# A minibinder against the tRNA-binding domain of phenylalanine–tRNA ligase

The binder covers a surface of short strands and flanking loops, where exposed backbone and a hydrophobic patch lie among charged side chains. This surface belongs to the tRNA-binding domain of the phenylalanine–tRNA ligase beta subunit from Symbiobacterium thermophilum.

Target sequence: NPGVEGVVVGRVVAMERHPNADTLWVCQVDVGGGRVLQILTGAQNVTVGALVPAAVPGAKLPGGVTMGVKKLRGLDSHGMLCSEAELQVGDDADGILILPPEPGLEPGMDVA

Starting binder, 94 residues: MLRELIERLYFGEGADEFDLSKRKKLVKEALDEVEKSGEFSEKALELLRFIFSSFAPIAIPGVSEEEYEKMSRDEKVDAMVRHFKEILKAYERQ

Here is the predicted structure of the unmutated complex.
Amino acid sequence: NPGVEGVVVGRVVAMERHPNADTLWVCQVDVGGGRVLQILTGAQNVTVGALVPAAVPGAKLPGGVTMGVKKLRGLDSHGMLCSEAELQVGDDADGILILPPEPGLEPGMDVA
Amino acid sequence: MLRELIERLYFGEGADEFDLSKRKKLVKEALDEVEKSGEFSEKALELLRFIFSSFAPIAIPGVSEEEYEKMSRDEKVDAMVRHFKEILKAYERQ
Repeated sequence: NPGVEGVVVGRVVAMERHPNADTLWVCQVDVGGGRVLQILTGAQNVTVGALVPAAVPGAKLPGGVTMGVKKLRGLDSHGMLCSEAELQVGDDADGILILPPEPGLEPGMDVA
Repeated sequence: MLRELIERLYFGEGADEFDLSKRKKLVKEALDEVEKSGEFSEKALELLRFIFSSFAPIAIPGVSEEEYEKMSRDEKVDAMVRHFKEILKAYERQ
């Protein structure tokens, strides 16, 4: 999609509840190339093993928006996990897009 | 009204609502109120809904993570307001 760069396939390899926020999950996300990033999400539909779209730091979104790192309740989030709405591939913004397993879909690949 | 939205949704009542579904509803309510003012275009409201609903971790040009974390609440709000104005201008021109 025009204006979207740096959103990659990530695999959630670990999750834990944020110690200071009831509905916030602390995810460890394999984004390929031997990199695992900590990304926080308020979505309740993510599970360990899931493939998700990850907008990593430096990712570009419409409007000149650049993803960075933000501290939420004392823990860093290195980018964010995306819904259909954020990727402009659908209207669902109530949960993270869970990518179905397809041949060749691997962490670090660009998400179209 | 942008400063008030940022204060409400990032530093005030909305700062603790991390459940994505509930946050989307809170953000919609806030933006519906602001829409009545006529201050923001439809494109601006579209982008603000996205940013606020996701708690998007937007990099502020010229401000490192370390610098931002050392800022007071008022300084953080000021920096966000300035940057969000730039983002909105760019988006509205597309």

All structures and binding outcomes here are predicted, and none is measured.

At the start, a binder loop runs along the target's strands, with backbone hydrogen bonds from Pro57 to target Gly68 and from Ala59 to target Thr66. Binder Phe50 covers target Leu61, Met80 and Glu86, while binder Phe18 rests against target Ala21, Leu24 and Arg73. Each mutant is made from the running best, initially this design, and compared with it.

## Along the target's strands

The binder swap Ile58→Thr is predicted to weaken binding. Either side chain at this loop position touches target Val65, but threonine is smaller and more polar, and probably makes a poorer partner for valine. The starting design stays.

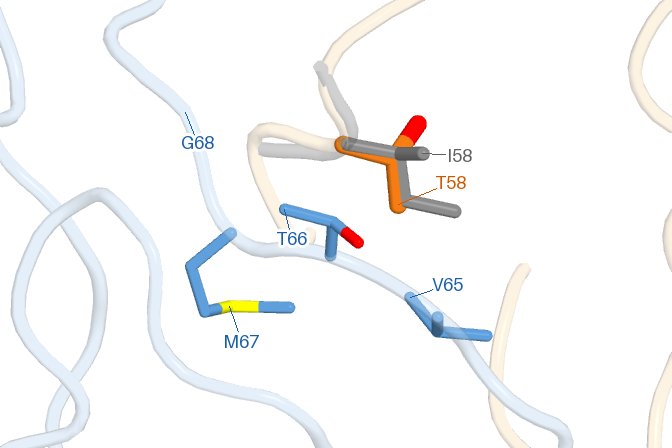
Ile58→Thr beside target Val65, Thr66, Met67 and Gly68, with the old side chain gray, the new one orange and target residues blue. Each close-up shows one of several predicted models, with close polar atoms joined by dashes; the text goes by what most predictions agree on, which may be fewer bonds.

With Glu65→Tyr, in the binder's fourth helix, computed binding goes up. Glutamate lies against target Val69 but puts negative charge near target Asp76. Tyrosine keeps the valine contact and hydrogen-bonds to the aspartate, apparently turning a repulsion into an attraction. This mutant becomes the running best.

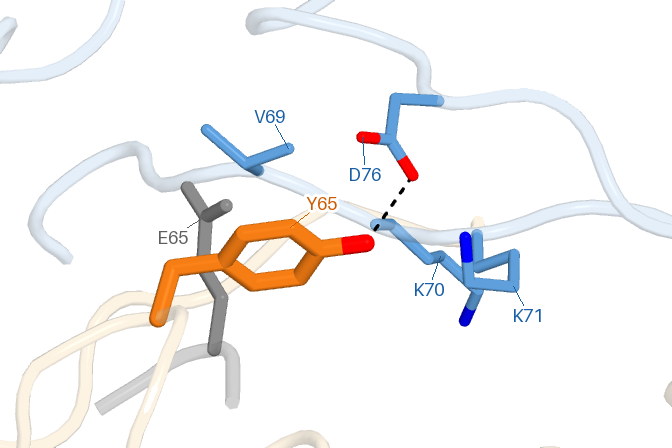
Glu65→Tyr with target Val69, Lys70, Lys71 and Asp76.

Glu69→Lys, a turn along the same helix, is predicted to bind worse. Glutamate touches target Lys71, whereas lysine finds no lasting partner. Reversing the charge likely removes an attraction, and the binder keeps Glu69.

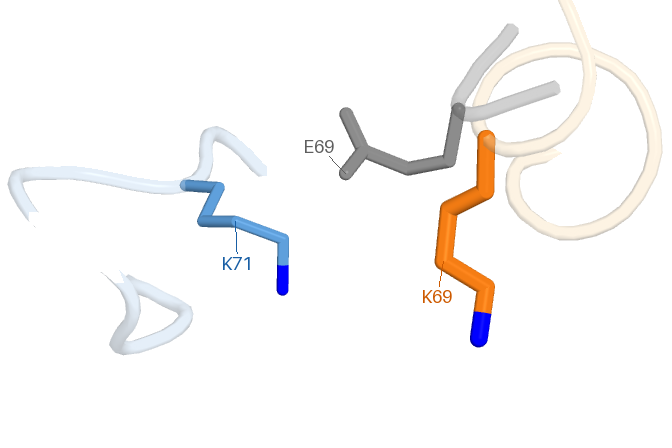
Glu69→Lys near target Lys71.

Computed binding goes down with Pro57→His in the binder loop. The backbone bond to target Gly68 survives, but histidine lies along target Gly68, Val69 and Lys70 and gives up proline's contacts with Met67, Gly79 and Met80. The compact proline ring seems to fit better.

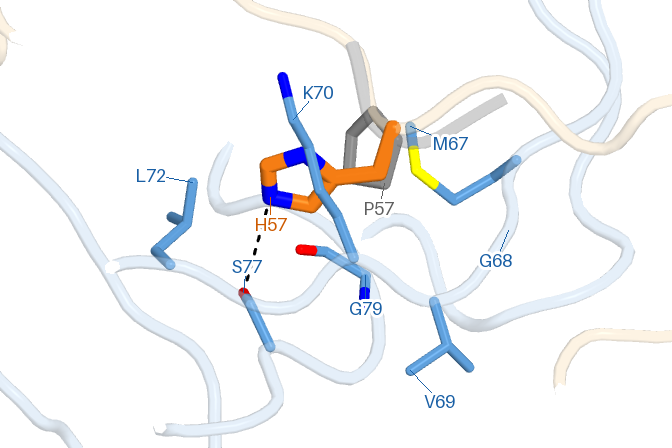
Pro57→His among target Met67, Gly68, Val69, Lys70 and Gly79.

## Around target Val65, Lys70 and Glu86

Together, Lys24→Met in the second helix and Ile87→Val in the fifth are predicted to weaken binding. The old residues only graze the target, while methionine meets target Ala93 and valine meets target Gly63 and Val65. These added contacts do not explain the decline, and neither swap is kept.

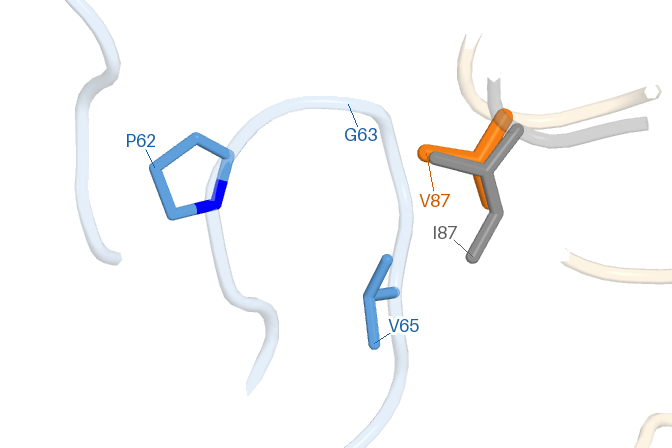
Ile87→Val beside target Pro62, Gly63 and Val65.

The loop swap Phe55→Asn is predicted to strengthen binding. Phenylalanine leans against target Lys70, while asparagine hydrogen-bonds to it. A small polar partner plausibly suits this lysine better than a hydrophobic ring does. Asn55 joins Tyr65 in the running best.

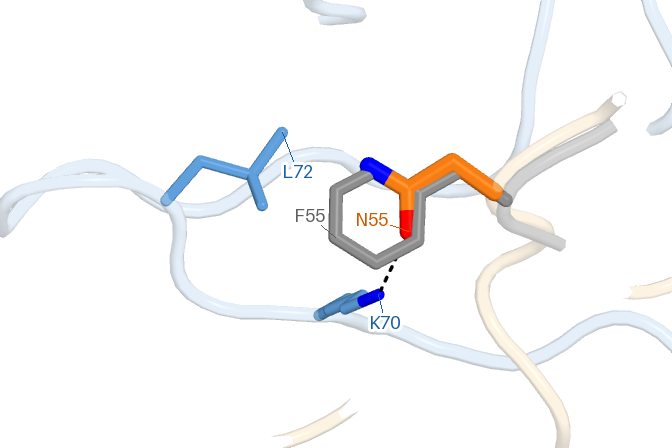
Phe55→Asn with target Lys70 and Leu72.

Phe50→Tyr, in the third helix, leaves computed binding about level. The ring still meets target Pro62 and Glu86 and adds a hydrogen bond to the Glu86 backbone, but loses target Leu61. Gain and loss may cancel, and the swap is not adopted here.

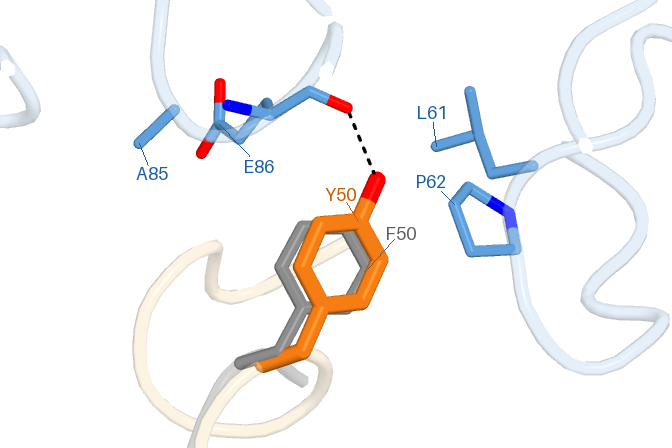
Phe50→Tyr among target Leu61, Pro62, Ala85 and Glu86.

## Facing target Val69 and Asp76

The mutant combining Asn55→Tyr and Tyr65→Gly is predicted to bind far worse. Neither new residue holds a contact, so the hydrogen bonds to target Lys70 and Asp76 vanish, along with the cover over target Val69. Glycine may also loosen the helix. The swaps' effects cannot be separated, and both are dropped.

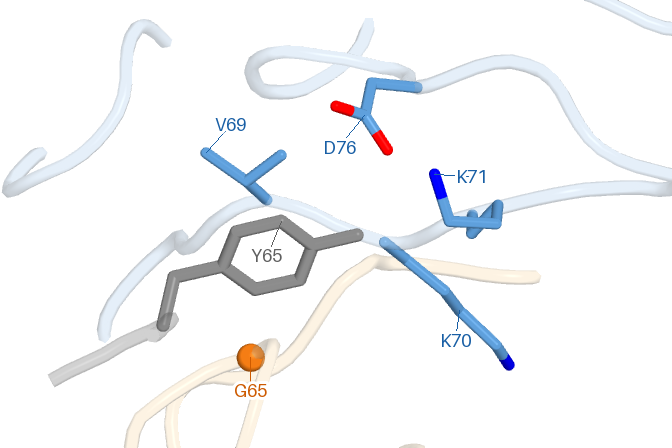
Tyr65→Gly opposite target Val69, Lys70, Lys71 and Asp76.

Tyr65→Arg makes little difference to predicted binding. Arginine still touches target Val69 and forms a salt bridge with target Asp76. That benefit may be offset by the nearby positive charge of target Lys71 and the loss of binder Asn55's hydrogen bond. Tyrosine stays.

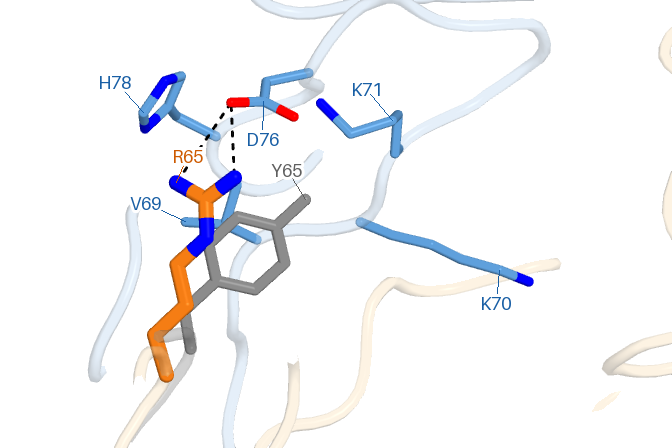
Tyr65→Arg with target Val69, Lys71, Asp76 and His78.

With Tyr65→Asp, computed binding falls. Aspartate reaches target Val69 but loses the hydrogen bond to target Asp76. Like the original glutamate, it is acidic and normally has no side-chain hydrogen to donate to another carboxylate.

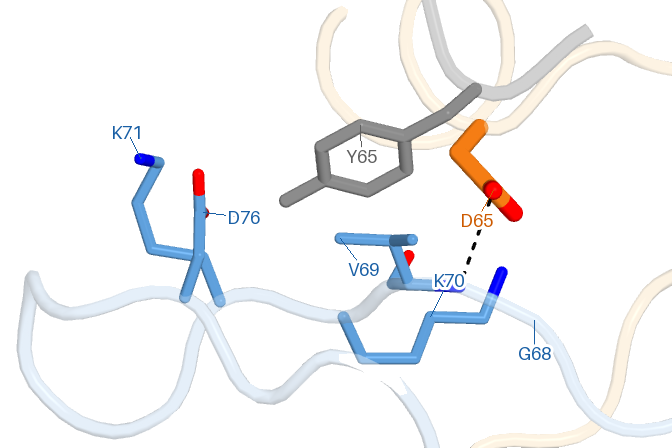
Tyr65→Asp near target Val69, Lys70, Lys71 and Asp76.

Tyr65→Val is also predicted to weaken binding. It too keeps the contact with target Val69 and loses target Asp76. Touching the valine therefore seems insufficient: tyrosine and arginine, which fare best here, both add a polar bond to the aspartate.

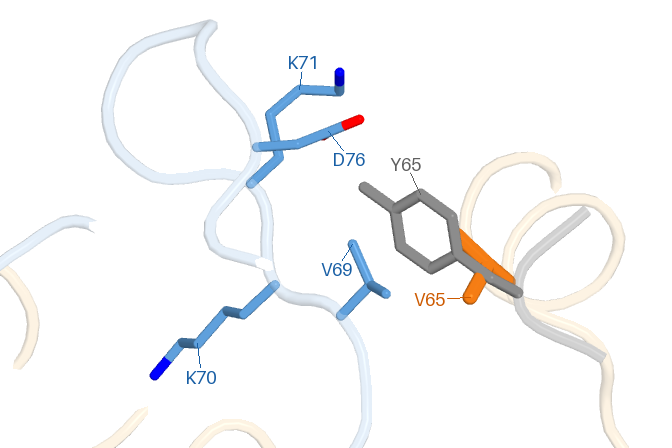
Tyr65→Val facing target Val69, Lys70, Lys71 and Asp76.

## The target loops at Gly42 and Asp94

Pairing Leu20→Pro with Phe50→Tyr raises computed binding. Proline, at the start of the second helix, keeps leucine's contacts with target Gly42 and Ala43 and adds Asp94. Tyrosine bonds to the backbone of target Glu86, this time retaining target Leu61. Because Phe50→Tyr alone is neutral, the gain probably depends on proline, by itself or together with tyrosine. Both enter the running best.

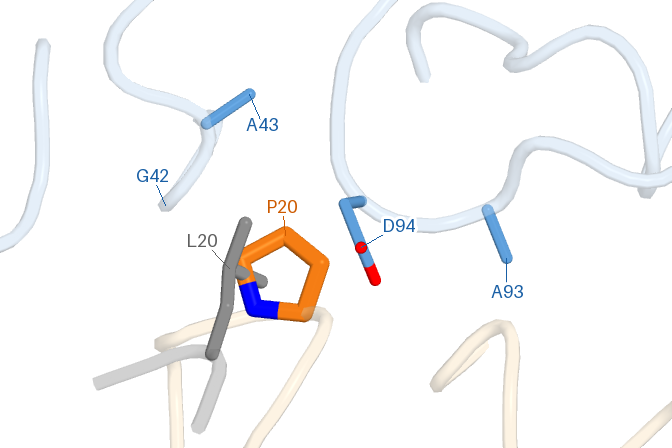
Leu20→Pro beside target Gly42, Ala43, Ala93 and Asp94.

Next door, Ser21→Pro sends computed binding sharply down. Serine only brushes target Asp94, and proline has no stable contact. Binder Phe18, however, leaves target Ala21 and Arg73 for Thr23 and Gly42, suggesting that consecutive prolines distort the preceding loop. Ser21 is retained.

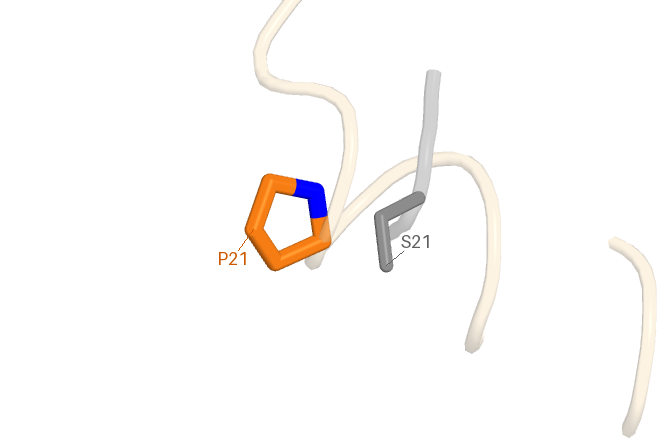
Ser21→Pro with the old binder laid onto the new pose and no target residue near enough to draw.

## The strand edge and hydrophobic patch

Asp19→Arg with Pro57→Phe, both in binder loops, is predicted to bind worse. Arginine reaches target Thr23 and Gln44, where aspartate only skims Gly42. Phenylalanine keeps the backbone bond to target Gly68 but, like histidine, loses Met67, Gly79 and Met80. That resemblance is suggestive, though this mutant isolates neither swap, and neither is kept.

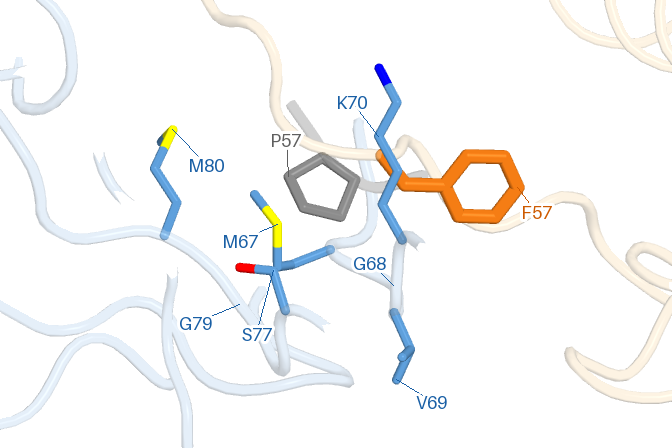
Pro57→Phe among target Met67, Gly68, Lys70, Gly79 and Met80.

Predicted binding is essentially unchanged by Ala59→Arg. Both residues lie against target Thr66 and bond to it backbone to backbone, an interaction that probably asks little of the side chain. Alanine remains.

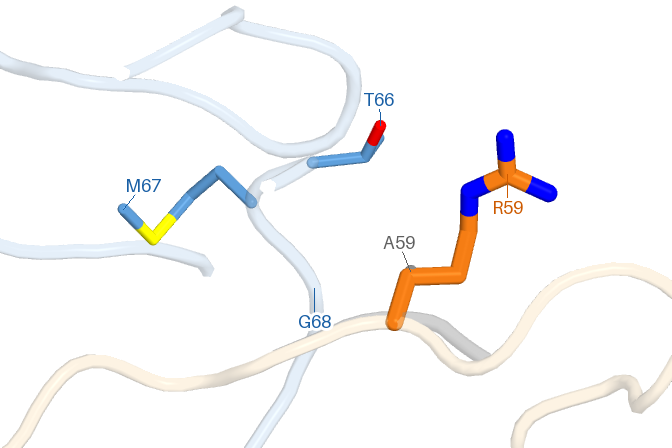
Ala59→Arg alongside target Thr66, Met67 and Gly68.

Tyr50→His lowers computed binding. Histidine still touches target Glu86 but loses the bond to its backbone and the contacts with target Leu61 and Pro62. The smaller, more polar ring seems unable to span a site that tyrosine and phenylalanine both cover.

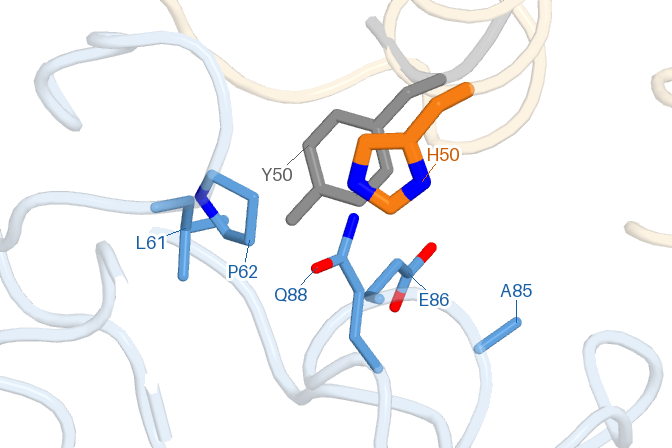
Tyr50→His with target Leu61, Pro62, Glu86 and Gln88.

Pro57→Ile is predicted to weaken binding greatly. Isoleucine preserves proline's contacts apart from target Met80, so local packing hardly explains the size of the drop. Elsewhere, binder Tyr10 leaves target Lys70, binder Ile87 leaves target Val65, and binder Glu69 loses its salt bridge to target Lys71. Proline may hold the loop in a shape that none of its replacements supports, and it stays.

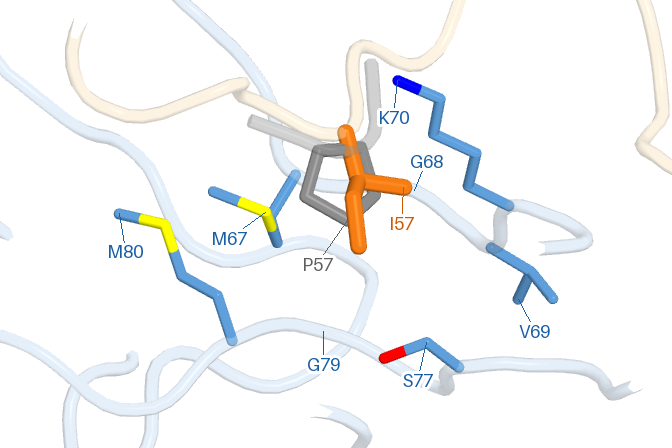
Pro57→Ile beside target Met67, Gly68, Val69, Lys70, Gly79 and Met80.

Computed binding goes up with Ala56→Met and Lys76→Gln together. In the loop, alanine touches target Met80, while methionine also reaches target Leu61, plausibly filling more of the hydrophobic patch, although binder Ile58 and Ile87 lose target Val65. Binder position 76, in the fifth helix, has no lasting contact before or after, but an indirect contribution cannot be excluded. Both swaps are carried forward.

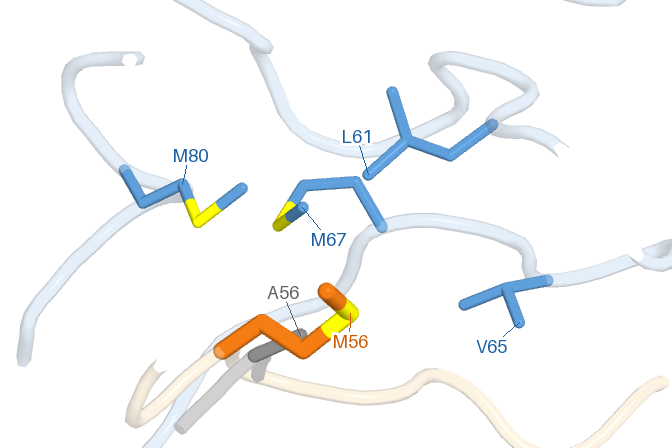
Ala56→Met among target Leu61, Val65, Met67 and Met80.

## Beside target Lys71

The Glu69→Asp mutant is predicted to bind about as well as the running best. The shorter acid keeps the salt bridge to target Lys71 and no longer sits close to target Asp76. Taken with the lysine swap, this suggests that charge matters more here than length. Glu69 stays.

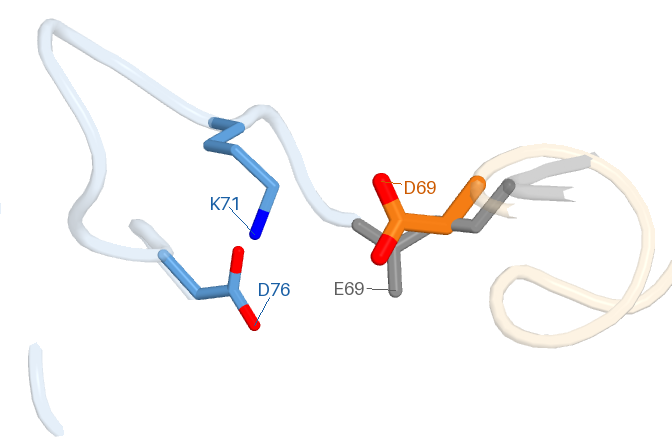
Glu69→Asp with target Lys71 and Asp76.

## The whole interface

The overall best design carries Leu20→Pro, Phe50→Tyr, Phe55→Asn, Ala56→Met, Glu65→Tyr and Lys76→Gln. It is predicted to bind far better than the start, with a confidently modelled interface.

Final sequence: MLRELIERLYFGEGADEFDPSKRKKLVKEALDEVEKSGEFSEKALELLRYIFSSNMPIAIPGVSYEEYEKMSRDEQVDAMVRHFKEILKAYERQ

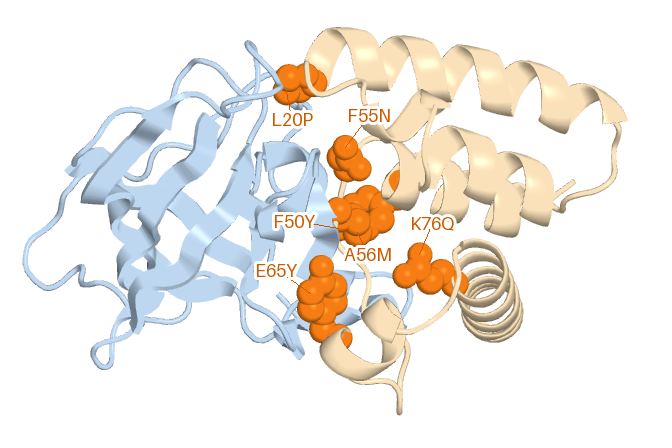
The final complex, with the target pale blue, the binder pale orange and side chains that differ from the start as orange spheres.

The predictions favor a binder loop that pairs its backbone with target Thr66 and Gly68. Within that loop they prefer proline at 57, a small hydrogen-bonding residue at 55 for target Lys70, and hydrophobic isoleucine over threonine at 58, while 59 accepts alanine or arginine. Methionine at 56, reaching target Leu61 and Met80, is favored in combination with binder Gln76.

Around the loop, they favor a large aromatic ring at binder position 50, an acid at 69 for target Lys71, and a long hydrogen-bond donor at 65 that covers target Val69 and reaches Asp76. Proline suits binder position 20, at least alongside Tyr50. They disfavor replacing binder Pro57, as well as proline at 21, histidine at 50, lysine at 69, and short or acidic side chains at 65.